Scientist: The target is serine–tRNA ligase, or possibly one domain of it, and the binder is a nanobody.

Target sequence: MGVVPDDVIKEKDEEIAKLIKEIGGLVAELRKVSEESQRLELINKITEKERDLRAVRQAKGRLCAVLPKVQKLW

Starting binder: ELQLVESGGGLVQAGGSLTVSCAASGFSVSLYTMHWSRQAPGKERELVATILATGIIIYADTVKGRFTISRDNAKNTLYLQMNSLKPEDTAMYYCARYEAGPGGKIYWGQGTQVTVSG

Here is the predicted structure of the unmutated complex.
């Protein structure tokens, strides 16, 4: 359906950008702390975001595989 | 099946260098946060070095400037290059894939022994 390709792809791209920015912020925090338990806590949060990022990228890939890019034909 | 196999440990003199390897199977090392930990006799396991899925690298203060974590995605292998070794670096070294949160798990290898004499 034409409704799904552009709007949904944009939403996935926005989610990806948000997750990358959040991971960047957590990495910046991680570089500032020296205590082992605090570092592991931040690594936990980063790995959760990495898992979410993989999921969103997989979902986008499935949409792109089914819905060819036809914008140039318009 | 997920597997992590460390190798390359051994006996080395203080001031020397050694590289340990971690061959992974069942997943791609490029897609996950990977790290090296170590455990000396009678001590708690401590995190030594982390390489994030994005490639960003973080070291414990005790090894910063002496150790280098890296990975070879074509060989699906994680490395820890250890320079300027001290007797205090004597430990069993483990690679790990860490996955936190609900349903997350820590996957450890069997370890490889590094002994620094002198």
């Amino acid at each position: 359906m034409g409704v799904v390709p552009d709007d949904v792809i944009k939403e996935k791209d926005e989610e990806i950008a948000k997750l990358i920015k959040e991971i960047g912020g957590l990495v910046a925090e991680l570089r500032k702390v020296s205590e082992e338990s605090q570092r592991l806590e931040l690594i936990n949060k980063i790995t959760e975001k990495e898992r979410d990022l993989r999921a969103v990228r997989q979902a986008k890939g499935r949409l792109c595989a089914v819905l060819p890019k036809v914008q140039k034909l318009w | 099946e997920l597997q992590l196999v460390e190798s390359g440990g051994g006996l080395v003199q203080a001031g020397g260098s050694l590289t340990v390897s971690c061959a992974a199977s069942g997943f791609s090392v490029s897609l996950y946060t990977m790290h090296w930990s170590r455990q000396a006799p009678g001590k708690e396991r401590e995190l030594v070095a982390t390489i994030l899925a994005t490639g960003i690298i973080i070291y414990a203060d005790t090894v910063k400037g002496r150790f280098t974590i890296s990975r070879d995605n074509a060989k699906n292998t994680l490395y820890l290059q250890m320079n300027s070794l001290k007797p205090e670096d004597t430990a069993m070294y483990y690679c790990a894939r860490y996955e936190a949160g609900p349903g997350g798990k820590i996957y450890w290898g069997q370890g490889t022994q590094v002994t620094v004499s002198g």

What is the site like?

Colleague: It is a mostly helical surface that mixes hydrophobic and charged side chains. All structures and binding changes here are computed by a model, not measured. Residues are numbered sequentially along each chain, without an antibody scheme, and each mutant is compared with the template, the best design so far.

Scientist: Suppose Y98E/P102W were present in the binder's CDR3. The start has no reliable pose to tell us what either residue touches. Would it become a poorer binder?

Colleague: Yes, a poorer one, by prediction. The mutant has no reliable pose either, so contacts can't explain the drop. The start remains the template.

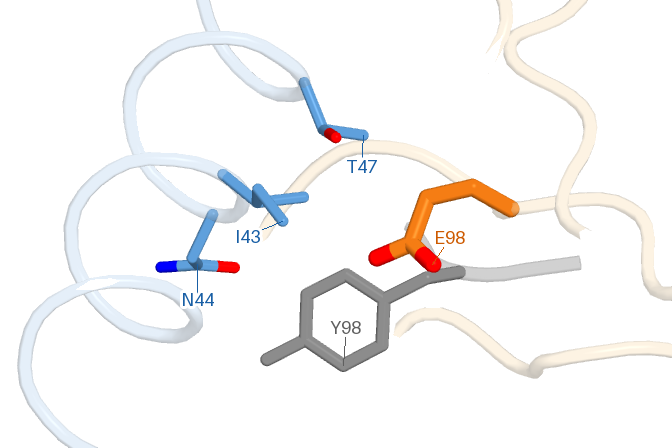
Binder change Y98E near target I43, N44 and T47, with the old side chain gray, the new one orange and target residues blue. These views use one predicted model apiece and draw its polar contacts as dashes; only those that persist from model to model count as bonds in the text.

Scientist: Does L31D/L52F, in CDR1 and CDR2, leave binding intact? Again we have no earlier contacts to go on.

Colleague: Yes, and it improves predicted binding, making this the template. A credible pose appears, with binder F52 against target L30, I43, I46 and E50, while binder D31 only grazes target R54. The ring plausibly fills a hydrophobic patch, though this mutant doesn't separate the two changes.

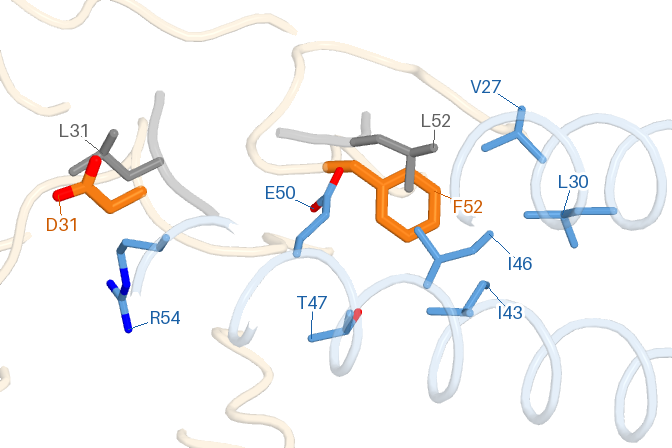
L52F and L31D with target V27, L30, I43, I46, T47, E50 and R54.

Scientist: Binder Y32 rests on target R54, and binder I58 on target L30 and R31. Y32F/I58R: good idea or bad idea for binding?

Colleague: Bad idea; predicted binding drops sharply, and the pose becomes uncertain. The new arginine may be repelled by target R31, but losing the tyrosine hydroxyl could also matter.

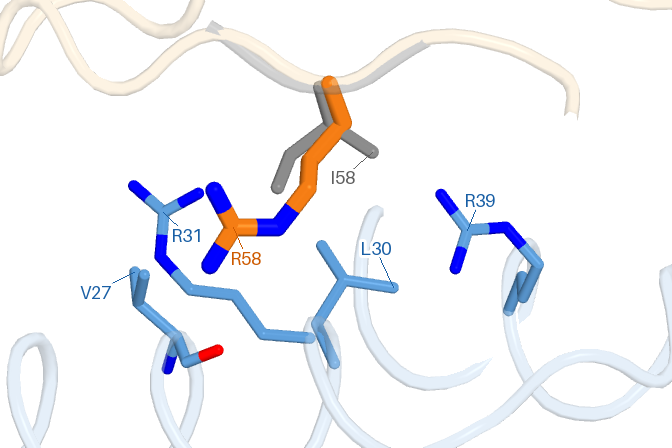
I58R laid onto the template's pose, with target V27, L30, R31 and R39.

Scientist: Suppose I58R/G101R were present, altering that same isoleucine and a CDR3 glycine that skims target R51. Would this be a poorer binder?

Colleague: Yes, a far poorer one in the model, with no dependable pose. Both changes put positive charge near target arginines, so repulsion is plausible. I58R is a suspect again, but isn't isolated.

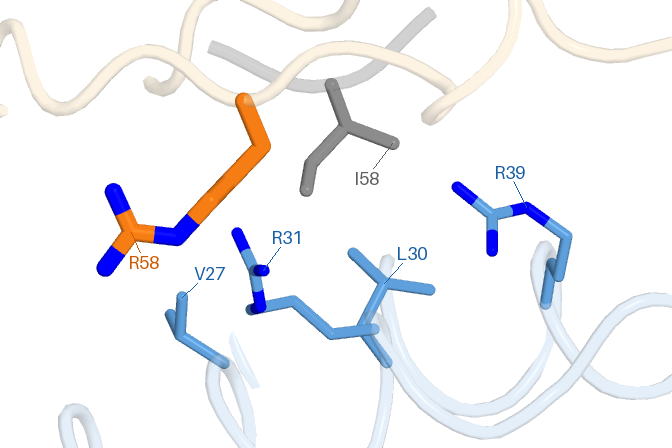
I58R with target V27, L30, R31 and R39.

Scientist: In CDR1, D31 grazes target R54, and T33 sits against target T47 and hydrogen-bonds to it. Does D31G/T33N leave binding intact?

Colleague: No, it severely impairs predicted binding, and the binder can't be placed reliably. Asparagine may not reproduce threonine's fit, and glycine may loosen the loop.

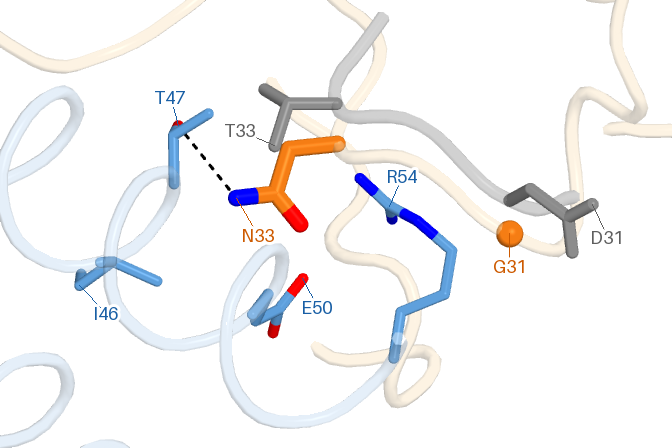
T33N and D31G with target I46, T47, E50 and R54.

Scientist: Binder F52 covers the hydrophobic patch, and binder Y98 leans on target N44 and T47. Is F52V/Y98A a good idea or a bad one?

Colleague: A bad one; computed binding drops and no clear pose remains. Trading both rings for small side chains probably leaves too little surface to bury.

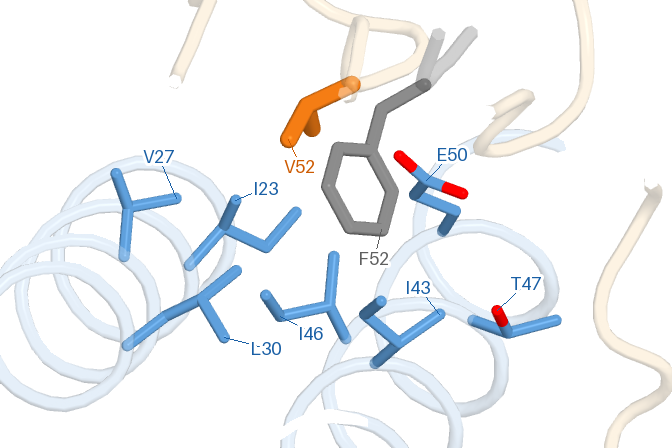
F52V with target I23, V27, L30, I43, I46, T47 and E50.

Scientist: In CDR2, A53 hydrogen-bonds to target E50 through its backbone. Suppose A53H were present. Would binding be poorer?

Colleague: Yes, it is predicted to be poorer, and the pose is uncertain. Histidine has the same backbone, so its bulk may be what keeps the loop from settling against target E50.

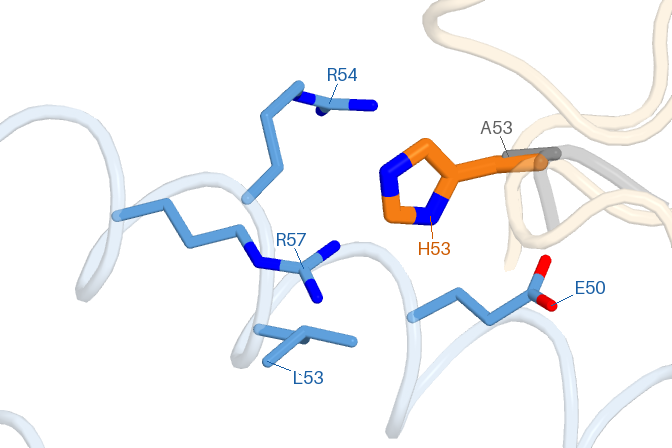
A53H with target E50, L53, R54 and R57.

Scientist: Does Y32Q/T33N leave binding intact? It replaces the CDR1 ring on target R54 and the threonine bonded to target T47.

Colleague: No, modelled binding suffers greatly, with no trustworthy pose. Both mutants containing T33N fare badly, which suggests the threonine matters, although each carries another change.

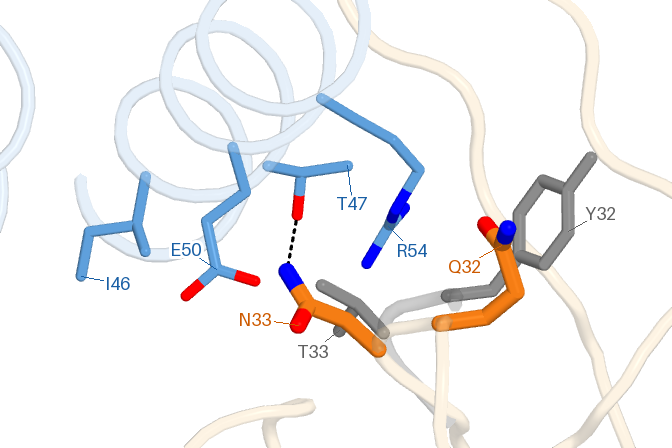
T33N and Y32Q with target I46, T47, E50 and R54.

Scientist: In CDR2, I57 only brushes target R31. I57Y: good idea or bad idea?

Colleague: Neither, really. Predicted binding holds steady, and the template keeps its isoleucine. Tyrosine makes the same marginal contact, so its ring probably lies outside the interface.

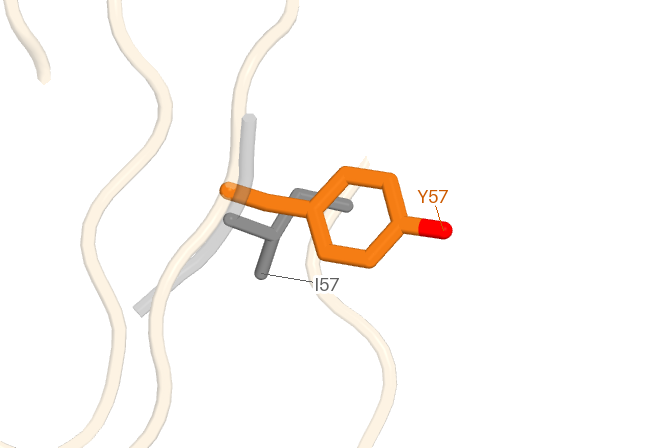
I57Y, with no target residue close enough to be drawn.

Scientist: Binder A53 has its backbone bond to target E50. In CDR3, A100 contacts target T47 and E48, and its backbone bonds to target R51. Would A53H/A100S make a poorer binder?

Colleague: Yes, a poorer one is predicted, without a reliable pose. A53H is unfavorable alone and could account for this, so serine's effect is unclear.

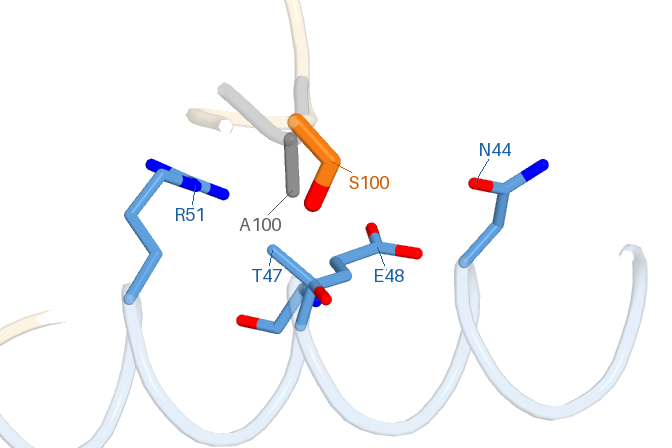
A100S with target N44, T47, E48 and R51.

Scientist: Binder T54 lies against target E50, hydrogen-bonding through both backbone and side chain, while binder P102 has no lasting contact. Does T54K/P102S leave binding intact?

Colleague: No, predicted binding falls steeply and the pose is unresolved. Lysine might seem suited to a glutamate, but its length may spoil a close fit. Losing proline could also slacken CDR3.

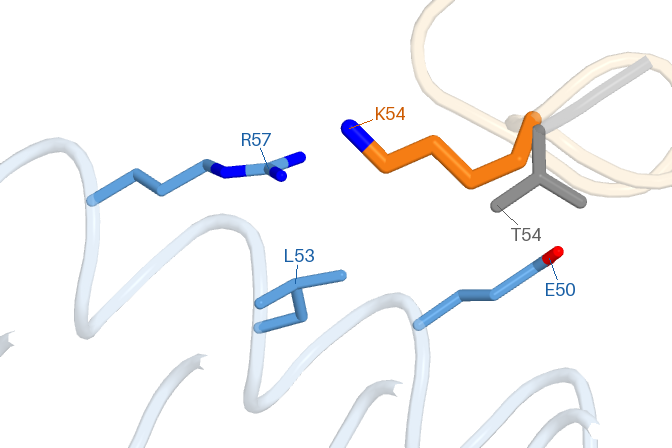
T54K with target E50, L53 and R57.

Scientist: Binder D31 and I57 just reach target R54 and R31, respectively. D31L/I57Q: good idea or bad idea?

Colleague: Good idea, predicted affinity rises, and this becomes the template. The restored leucine and the new glutamine make the same glancing contacts, so those don't explain the gain.

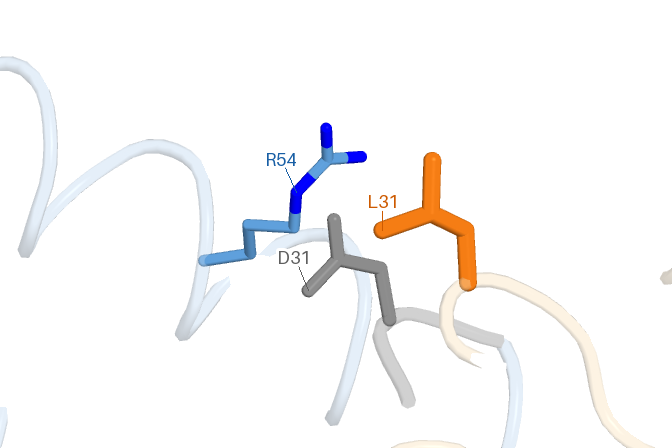
D31L with target R54.

Scientist: In this template, binder Y98 presses on target N44 and T47 and hydrogen-bonds to that asparagine. Suppose Y98H were present. Would the binder be poorer?

Colleague: No, it is predicted to be better, and H98 joins the template. It keeps the packing and hydrogen bond with target N44 and now meets target I43 in place of T47. The smaller polar ring seems to suit this boundary between hydrophobic and polar surface.

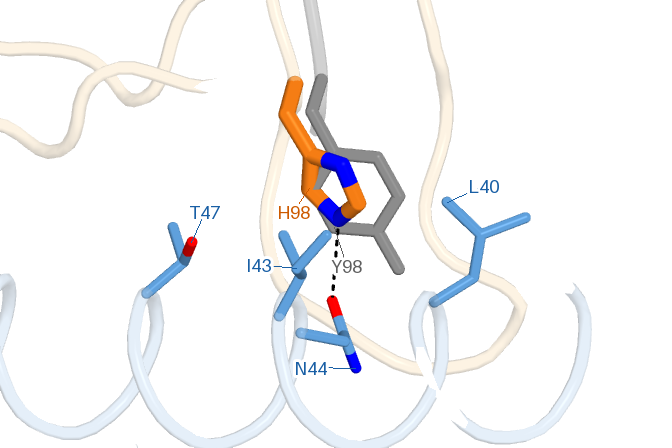
Y98H with target L40, I43, N44 and T47.

Scientist: Binder I58 still rests on target L30 and R31, and the backbone of binder G101 now bonds to target N44. Does I58Y/G101N leave binding intact?

Colleague: No, it greatly impairs computed binding. Those contacts persist, the tyrosine adds packing and a hydrogen bond with target R39, and binder A100 gains a backbone bond to target R51. However, binder Y59 loses its backbone bond to target R39. The ring may displace that arginine, or replacing glycine may strain CDR3. Added contacts needn't mean a better fit.

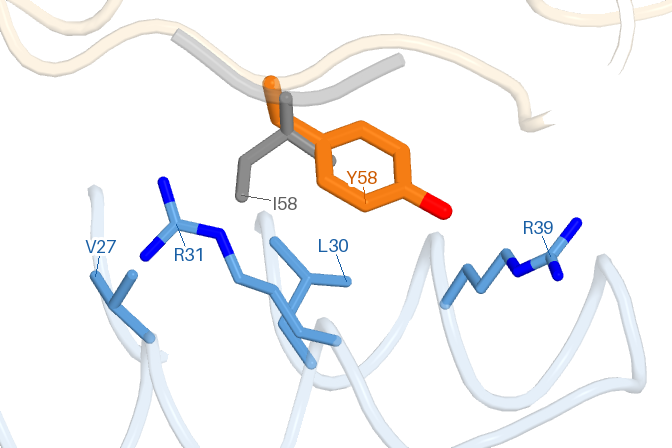
I58Y with target V27, L30, R31 and R39.

Scientist: Binder A100 sits against target T47 and E48. Is A100P a good idea or a bad one?

Colleague: Neither; expected affinity stays about level, so alanine remains. Proline keeps those contacts and also reaches target R51. The loop apparently tolerates its rigidity without benefiting.

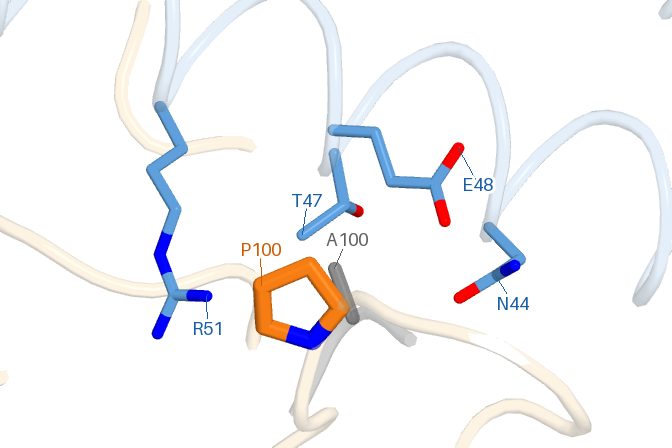
A100P with target N44, T47, E48 and R51.

Scientist: Suppose F52L/A100P were present, pairing that change with removal of the ring on target L30, I43, I46 and E50. Would this be a poorer binder?

Colleague: Yes, a poorer one in the model. Leucine retains only target I46, while proline makes the same contacts as in the previous mutant. Since A100P alone is about neutral, the lost ring packing is the likely cause.

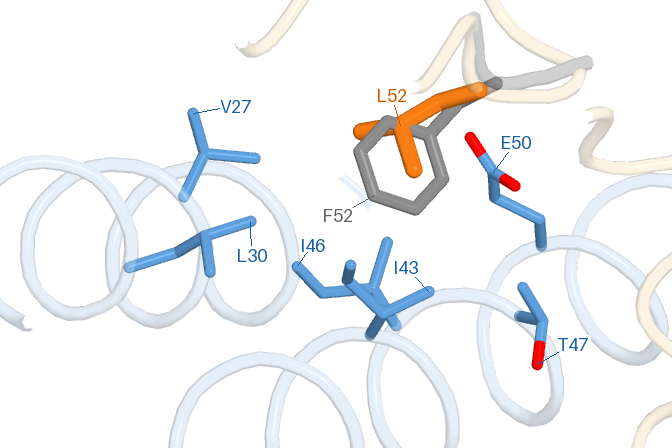
F52L with target V27, L30, I43, I46, T47 and E50.

Scientist: Does F52W/Y59F leave binding intact? Binder F52 covers that patch, and the backbone of binder Y59 bonds to target R39.

Colleague: No, it impairs predicted binding. Tryptophan keeps the patch contacts and adds packing and a hydrogen bond with target T47, but binder F59 scarcely reaches target R39. The larger ring may shift CDR2, or Y59F may be costly in itself.

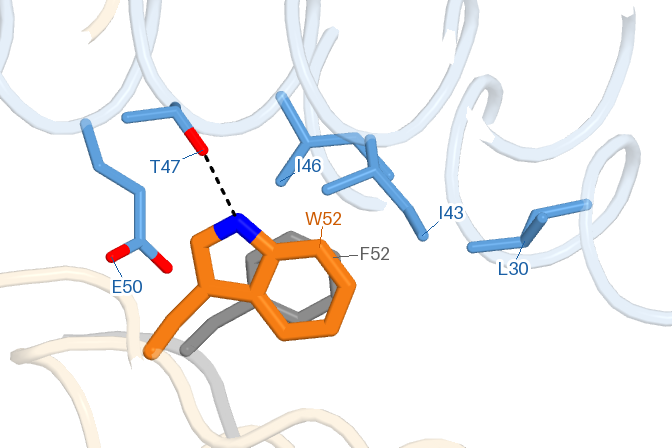
F52W with target L30, I43, I46, T47 and E50.

Scientist: Binder T54 still holds target E50 by packing and by backbone and side-chain hydrogen bonds. T54I: good idea or bad idea?

Colleague: Neither, really. Modelled binding holds steady, and threonine stays. Isoleucine loses the side-chain bond but keeps the rest, while binder T33 gains a hydrogen bond to target E50, which may compensate.

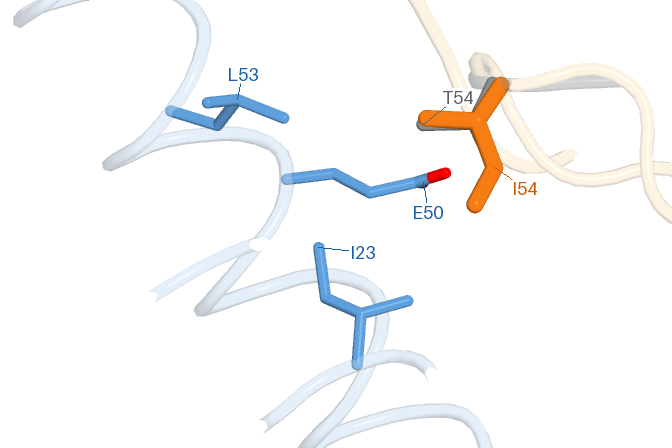
T54I with target I23, E50 and L53.

Scientist: Binder I58 contacts target L30 and R31, and G104 in CDR3 hardly touches target N44. Suppose I58V/G104Y were present. Would the binder become poorer?

Colleague: No, better by prediction, and both changes enter the template. Valine keeps isoleucine's contacts, and tyrosine lies against target L40 and N44. Binder Q57 gains a backbone bond to target R31 and binder D61 a hydrogen bond to target S34, while binder A100 loses its packing with target E48. Tyrosine may cover unused surface and valine may let CDR2 settle closer, but their shares can't be separated.

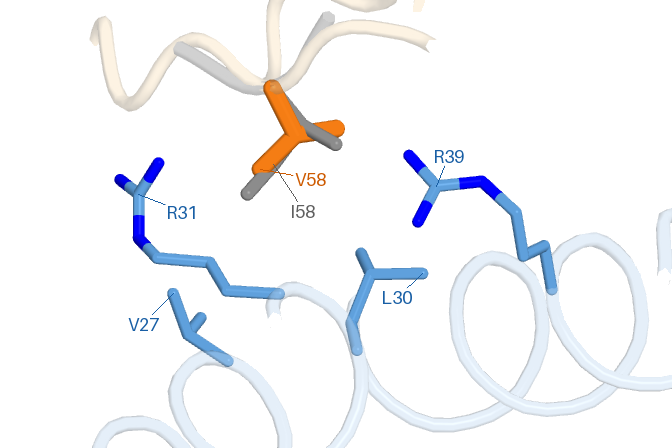
I58V with target V27, L30, R31 and R39.

Scientist: Which design comes out best overall?

Colleague: That one, which is predicted to bind far better than the start and has a confidently modelled interface. It carries L52F/I57Q/I58V/Y98H/G104Y.

Its sequence is: ELQLVESGGGLVQAGGSLTVSCAASGFSVSLYTMHWSRQAPGKERELVATIFATGIQVYADTVKGRFTISRDNAKNTLYLQMNSLKPEDTAMYYCARHEAGPGYKIYWGQGTQVTVSG

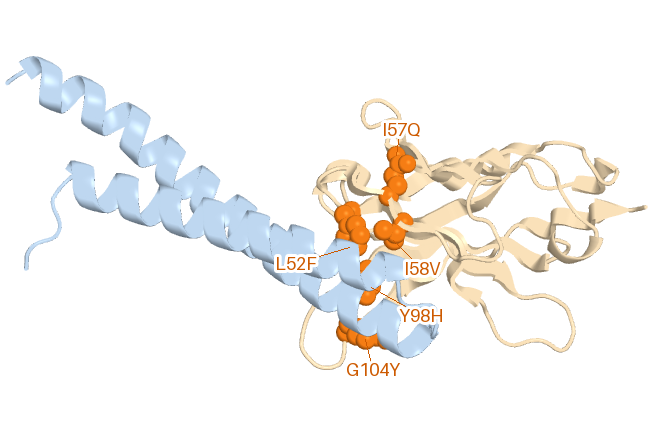
The whole final complex, with the target pale blue, the binder pale orange and side chains that differ from the start as orange spheres.

Scientist: So what does this target want from a binder?

Colleague: The predictions favor a well-fitted hydrophobic center surrounded by hydrogen bonds. At binder position 52 they favor phenylalanine, covering target L30, I43 and I46. At binder 58 they favor a compact branched residue, valine or isoleucine, against target L30 and R31. In CDR3, histidine at 98 suits target I43 and N44, and the best design adds tyrosine at 104 over target L40 and N44.

Around that center, the favored design keeps binder T33 bonded to target T47 and binder A53 and T54 bonded to target E50. The backbone of binder Y59 holds target R39, and that of binder G101 holds target N44 and E48. The framework takes part too, with binder L47 against target E36 and L40. Binder position 57 is fairly permissive, and isoleucine at 54 or proline at 100 is tolerated.

The predictions argue against histidine at binder 53 and against shrinking binder F52. Less certainly, because these come only in paired changes, they disfavor tryptophan at binder 52, arginine or tyrosine at 58, asparagine at 33, lysine at 54, and replacing the glycine at 101. A side chain that gains a contact is worth little in these models if its neighbors no longer fit.